Designing a minibinder against a Bacillaceae acyl-CoA thioester hydrolase

The target is an acyl-CoA thioester hydrolase from Bacillaceae, a type of enzyme that splits acyl-CoA into coenzyme A and a free acid.

Target sequence: MITKNIRIQFVDTDLSQRIHYSSIFRYFEIMDHDFFRRIGYSYKKIFQLGLDMPRVHVECSYLGNIEYDDELEVQASISKIGKSSYTFSFSFYKENILVAKGGITNVFIDRSTGKSVPIPDFIRSELLKHHDPVSV

Starting binder, 82 residues: SARLRAVARSFDRFGVAADEALRRHARGSPIKSLEIYPYRDDDGELRLRLEAELRDGTEIRINADPDGSRLRVRVASAADAQ

Here is the predicted structure of the unmutated complex.
């Protein structure tokens, strides 16, 4: 499990000071990229290895109100690990109340061919350390 | 597989454009859930689709080319499904 606190910025909100629905996806990406950086294989390094991890699915359930200046705790885990794909799942808490949850699914591909490839073993082992099948 | 990369590159642009269209068609009703994924249209072309469910049971579907250049919106209410 990876945890990060965020504070909702003015740029993330509309005229009603409620979060833009798409702003949540920026935090998904931040968490996903931060995870790979922390395990020693940033997206940039994965790219240099001839691989890529394109996003092929995103979802979010909006369970509570999120507004400007709210402080949220974001908890992230790996909910699914396939042969070539993984799902990163996120839960957003405001004052310990779940206000949003969602996930992204990425697929490992060979950059030169665009074909899917199995998740490299050294990455798979790190994904398994953060696997929580009951998330999302 | 070359088309999968094209879809992935346009995913964020589609999300922003679709969010704007979604807000216009939701007309202030709260969004319950949102999902974005690729699908194949009747011509076999890989495109991005957003599906949203509003808390009042209304469903909104937004389709676009993989590059997000064109959007098509469909709205269906729960009452129409009865």
């Amino acid at each position: 499990m990876i945890t990060k606190n965020i504070r909702i910025q003015f740029v993330d909100t509309d005229l009603s000071q409620r979060i833009h629905y798409s702003s949540i996806f920026r935090y998904f990406e931040i968490m996903d990229h931060d995870f790979f950086r922390r395990i020693g294989y940033s997206y940039k390094k994965i790219f240099q290895l001839g691989l890529d991890m394109p996003r092929v699915h995103v979802e979010c359930s909006y369970l509570g109100n999120i507004e400007y200046d709210d402080e949220l705790e974001v908890q992230a885990s790996i909910s699914k690990i396939g042969k070539s794909s993984y799902t990163f799942s996120f839960s957003f808490y405001k004052e310990n109340i779940l206000v949003a949850k969602g996930g992204i699914t990425n697929v490992f591909i060979d950059r030169s061919t665009g074909k899917s490839v199995p998740i490299p073993d050294f990455i798979r082992s790190e994904l398994l350390k953060h696997h929580d099948p009951v998330s999302v | 597989s070359a088309r999968l990369r094209a879809v992935a590159r346009s995913f964020d642009r589609f999300g922003v454009a679709a969010d704007e269209a979604l807000r216009r068609h939701a007309r202030g009703s709260p969004i319950k859930s949102l999902e974005i994924y690729p699908y194949r249209d009747d011509d076999g072309e890989l495109r991005l689709r957003l599906e949203a469910e509003l808390r009042d049971g209304t469903e909104i579907r937004i389709n676009a080319d993989p590059d997000g250049s064109r959007l098509r919106v469909r709205v269906a209410s729960a009452a129409d499904a009865q």

The site centers on a target strand running from Val56 to Tyr62. Around it lie a helix carrying Tyr21, Ser22 and Phe25, and loops carrying Pro54, Arg55, Ile109 and Gly114. The binder pairs its first strand with the target's and lays its first helix alongside. All structures and outcomes here come from computed models of the interface, and none is measured.

Design 1. Is D19F, in the binder's first helix, better, worse or equivalent? Prediction: a better binder. Asp19 touches the target's Ser22 and hydrogen-bonds to the backbone at Tyr21 and Ser22. Phe19 gives up those bonds and rests against Tyr21, Ser22 and Phe25. This aromatic patch probably suits a nonpolar ring better than a charge. The edit is carried forward as the running best.

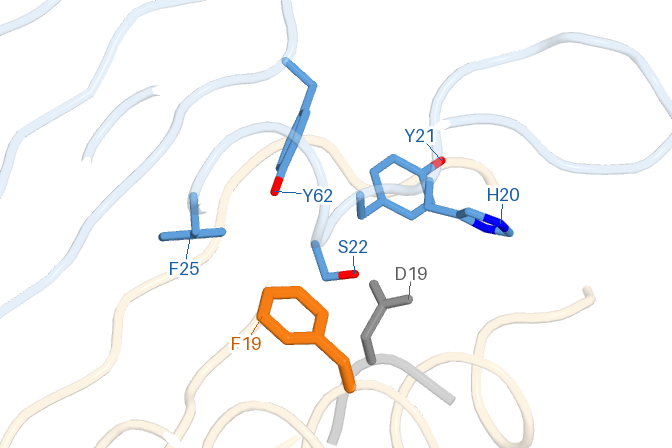
D19F near the target's Tyr21, Ser22 and Phe25, with the old side chain gray, the new one orange and target residues blue. Dashes in these pictures mark polar contacts in a single prediction; the description keeps to bonds found in a majority of the models.

Design 2. Do the helix edits L4H, A8L, F11V and F19L together help or hurt? Prediction: they hurt. Val11 keeps the target's Arg55 and Val56 but cannot reach His57 and Val58 as Phe11 does. His4 loses Leu4's faint contact with Val56 and Ile109, while Leu8 and Leu19 keep their predecessors' partners. Gains elsewhere, including a salt bridge from binder Arg9 to target Asp52, do not compensate. The smaller residue 11 is a plausible culprit, but it is not tested alone.

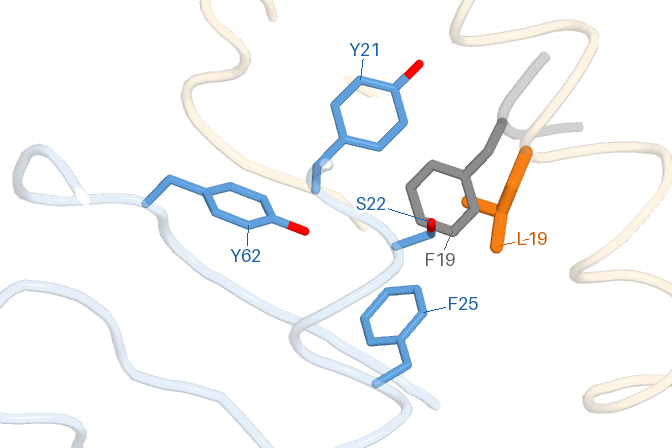
F19L beside the target's Tyr21, Ser22 and Phe25.

Design 3. True or false: K32M, in the binder's first strand, would outperform the running best. Prediction: false, the two would tie. Both residues pair with the target's Tyr62 backbone to backbone, which needs no particular side chain. The binder's own Arg55 loses its hydrogen bond to Tyr62 at no evident cost. Lys32 stays.

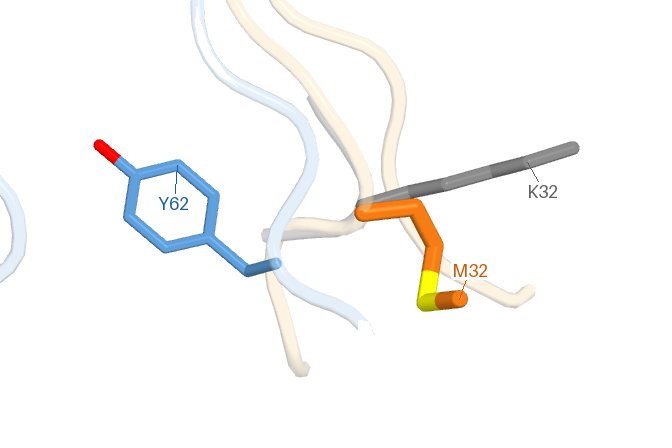
K32M next to the target's Tyr62.

Design 4. Would ordering F19Y give me a better binder than I have now? Prediction: no, a worse one. Tyr19 still touches the target's Tyr21 and Ser22 and adds a hydrogen bond to the Tyr21 backbone, but it loses Phe25. As with aspartate, a polar bond here seems to be worth less than nonpolar contact with that ring.

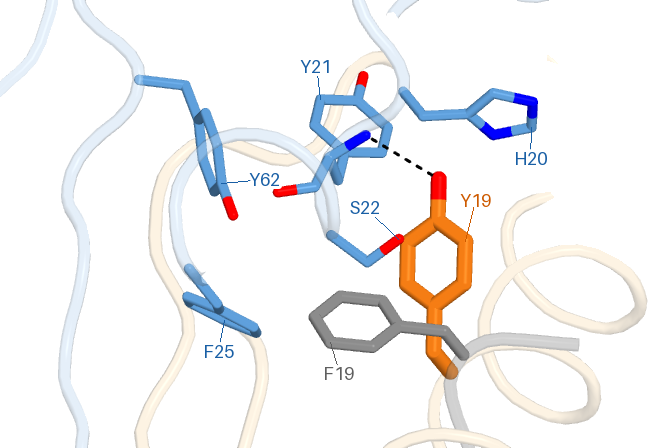
F19Y among the target's Tyr21, Ser22 and Phe25.

Design 5. How does the combination of R5A, A8V, E35P and P38I look for binding? Prediction: very poor, with a large deterioration. The model cannot place this binder reliably, so there are no new contacts to read. Glu35 sits in the pairing strand, facing the target's His57 and Glu59. Proline lacks a backbone NH and fits strands badly, so it may disrupt the pairing, though the edits cannot be separated here.

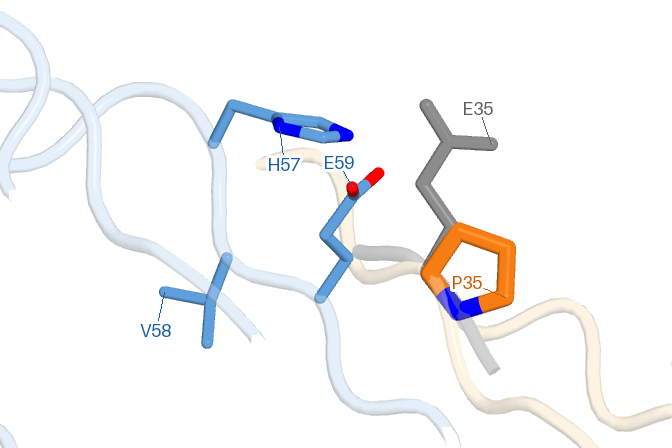
E35P opposite the target's His57, Val58 and Glu59.

Design 6. Does I31V, in the loop before the binder's strand, weaken binding? Prediction: no, binding is about the same. Like isoleucine, valine nestles against the target's Tyr21 and Tyr62 and makes a backbone hydrogen bond to Tyr21. The extra carbon appears dispensable, and the running best is unchanged.

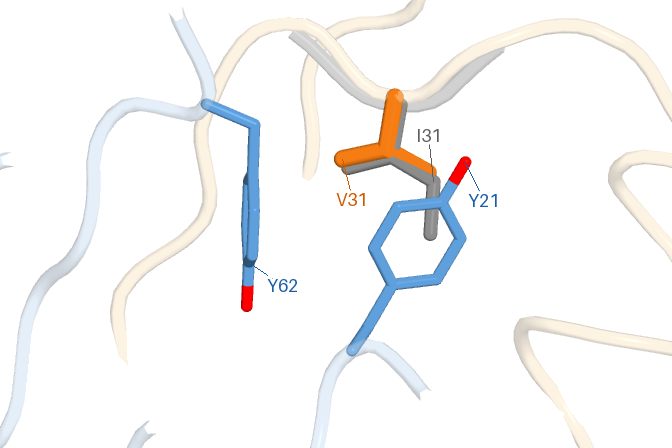
I31V with the target's Tyr21 and Tyr62.

Design 7. Evaluate E35M: better, worse or equivalent? Prediction: equivalent. Methionine keeps contact with the target's His57 and Glu59. It removes the like-charge clash with Glu59 but also the hydrogen bond to His57, and the two effects may cancel. Glu35 stays.

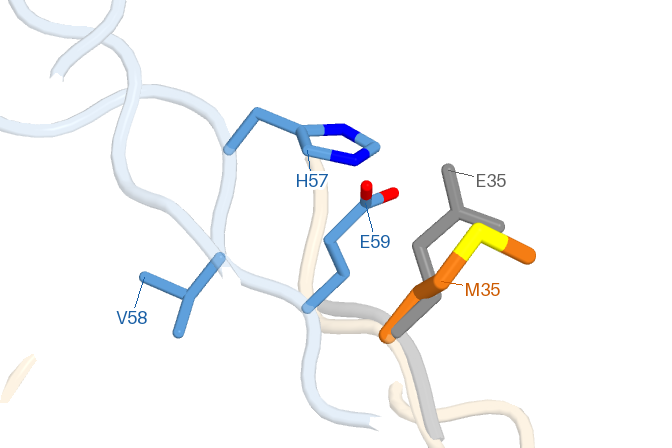
E35M across from the target's His57, Val58 and Glu59.

Design 8. Does I36E help or hurt? Prediction: it hurts a great deal. Ile36 sits in the binder's strand, sharing backbone hydrogen bonding with the target's Val58. With glutamate, the model finds no trustworthy arrangement of the complex. A charge is probably hard to accommodate in these nonpolar surroundings.

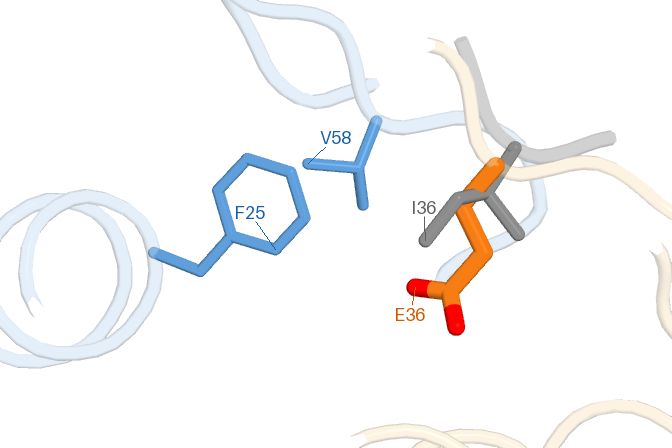
I36E near the target's Phe25 and Val58.

Design 9. True or false: the helix edit D12H would beat the running best. Prediction: false, they would come out level. Asp12 forms a salt bridge with the target's Arg55 but also lies near its negatively charged Glu29. His12 makes no lasting contact, so losing attraction and repulsion together may balance out. Asp12 stays.

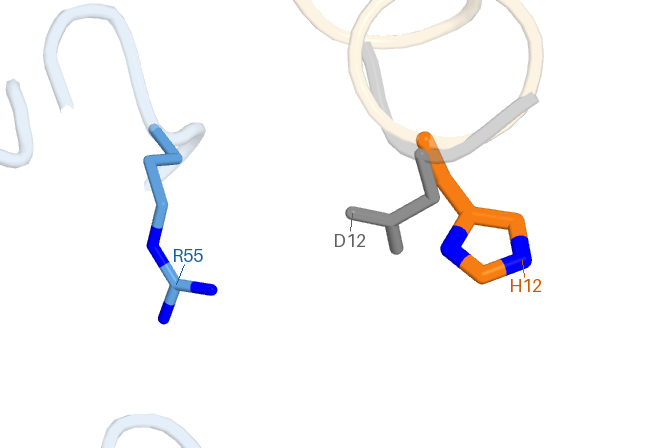
D12H beside the target's Arg55.

Design 10. Would ordering R5A alone get me a better binder? Prediction: yes, a better one. Arg5, early in the binder's helix, hydrogen-bonds to the backbone of the target's Arg111. Ala5 sits against Ile109 instead, while binder Leu4 gains contact with target Val56, and binder Ile36 with target Val58. The short side chain may let the binder settle closer. R5A joins D19F in the running best.

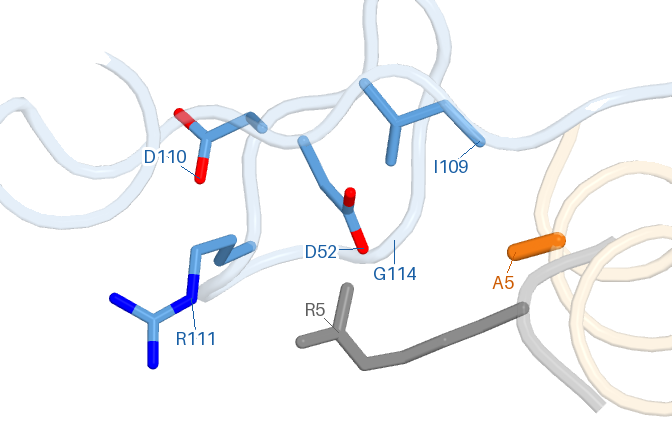
R5A near the target's Ile109, Arg111 and Gly114.

Design 11. How does A8L alone look for binding? Prediction: poor, binding deteriorates. Leu8 keeps Ala8's contact with the target's Pro54 and also reaches Val56. However, binder Leu4 comes away from Val56 and Val107, and binder Ile36 from Val58. The added bulk seems to prop the surfaces apart.

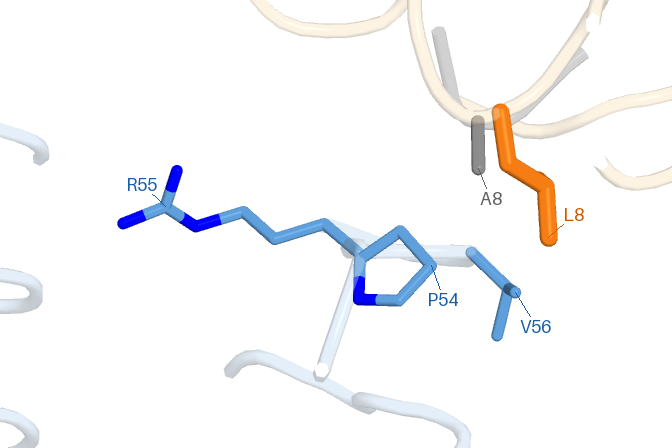
A8L against the target's Pro54, Arg55 and Val56.

Design 12. With Ala5 now in place, does I31V make the binder weaker? Prediction: no, binding is essentially unchanged. Val31 again touches the target's Tyr21 and Tyr62, though this time its backbone hydrogen bond to Tyr21 is missing. That bond appears to matter little. Ile31 stays.

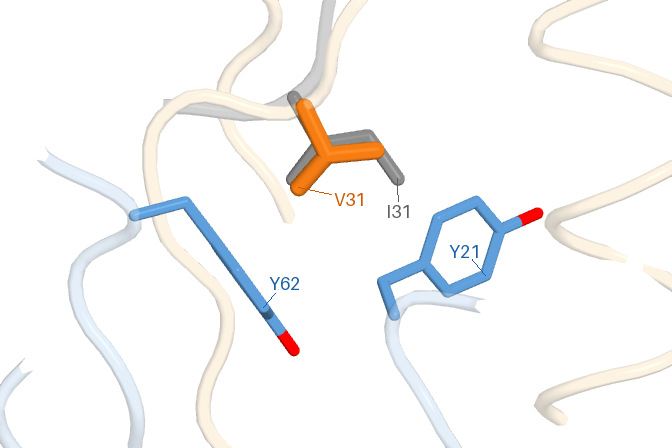
I31V alongside the target's Tyr21 and Tyr62.

Design 13. Is I36K better, worse or equivalent? Prediction: a much worse binder. Lysine keeps both the backbone pairing and the side-chain contact with the target's Val58, so the contacts do not explain the drop. As with glutamate, the cost may lie in putting a charge where a nonpolar, strand-favoring residue fits.

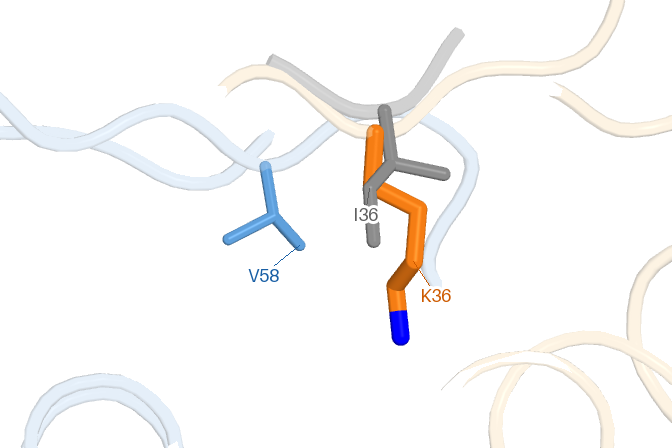
I36K facing the target's Val58.

Design 14. Does I36G help or hurt? Prediction: it hurts badly. Backbone pairing with the target's Val58 survives, but the side-chain contact goes, and binder Phe11 loses touch with Val56 and His57. Glycine is uncharged, so charge cannot be the whole story at position 36. Isoleucine probably both fills space and steadies the strand.

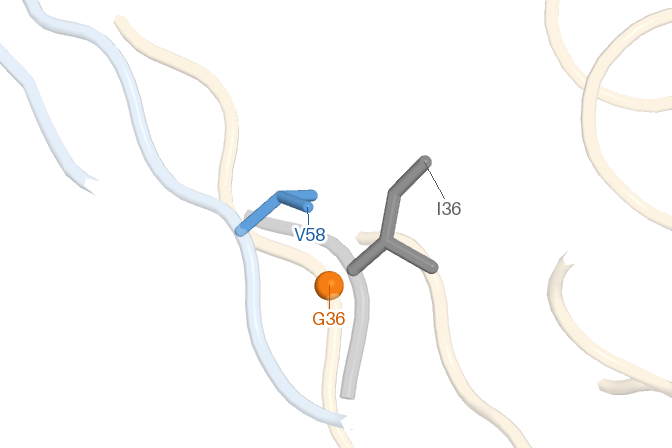
I36G opposite the target's Val58.

Design 15. True or false: G15E would outperform the running best. Prediction: true, it would. Gly15, in the binder's helix, has no consistent contact with the target. Glu15 reaches the target's Arg55 and forms a salt bridge. That pairing likely helps, as may glutamate's greater preference for helices. The edit is carried forward.

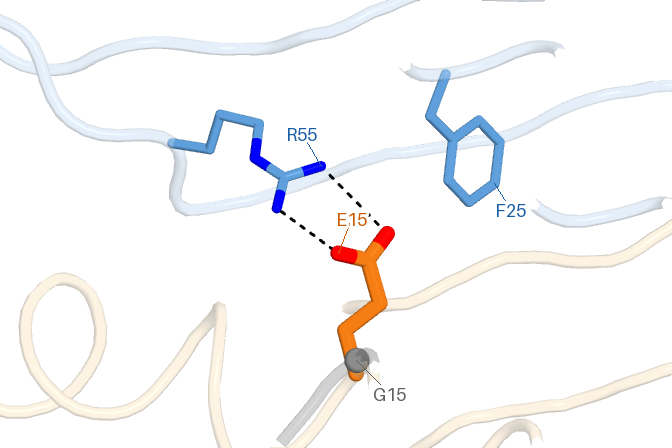
G15E near the target's Phe25 and Arg55.

Design 16. Would ordering the strand edits L34V, E35S, Y37S and P38V together give me a better binder? Prediction: yes, a better one. Where Pro38 only grazes the target's Val56, Val38 lies against it and adds backbone hydrogen bonding, extending the strand pairing. Ser37 hydrogen-bonds to His57, which Tyr37 simply touches. Ser35 gives up His57 but stays beside Glu59 without Glu35's repulsion. Val34 loses Phe25 while keeping Tyr62 and the backbone pairing with Cys60. Elsewhere, binder Ala5 gains target Gly114, and binder Leu4 loses Val56. The longer pairing is an appealing explanation, but no single edit can take the credit. All four are kept.

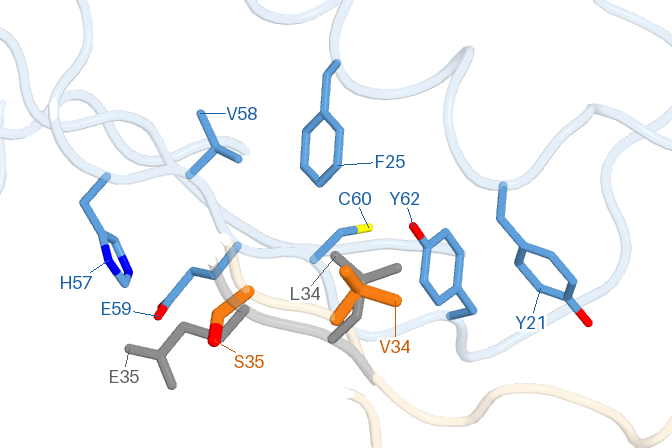
L34V and E35S along the target's His57 to Tyr62, with Tyr21 and Phe25 nearby.

The overall best is design 16, carrying R5A, G15E, D19F, L34V, E35S, Y37S and P38V. It is predicted to bind far better than the starting design, with a confidently modelled interface.

Final sequence: SARLAAVARSFDRFEVAAFEALRRHARGSPIKSVSISVYRDDDGELRLRLEAELRDGTEIRINADPDGSRLRVRVASAADAQ

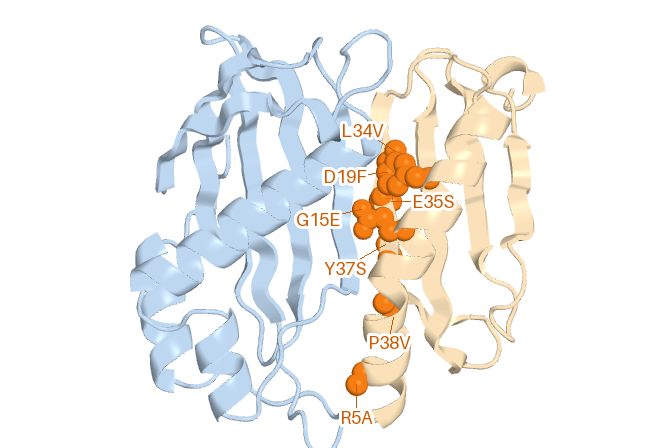
The final complex, with the target pale blue, the binder pale orange and side chains that differ from the start as orange spheres.

For this target, the predictions favor a binder strand whose positions 32, 34, 36 and 38 pair with the backbone of Tyr62, Cys60, Val58 and Val56. Position 36 is especially sensitive: keep isoleucine, and avoid charges or glycine. Valines at 34 and 38 with serines at 35 and 37 do well as a set, while proline within the pairing stretch is suspect. Positions 31, 32 and 35 tolerate the single swaps to valine or methionine tried there.

On the binder's helix, the models favor small residues at 5 and 8, against the target's Ile109 and Pro54, and glutamate at 15 to meet its Arg55. Phe11 spans the target's Arg55 to Val58 and is probably worth keeping, whereas Asp12 looks replaceable. Position 19 does best with phenylalanine against the target's Tyr21, Ser22 and Phe25, so avoid trading that nonpolar fit for a hydrogen bond.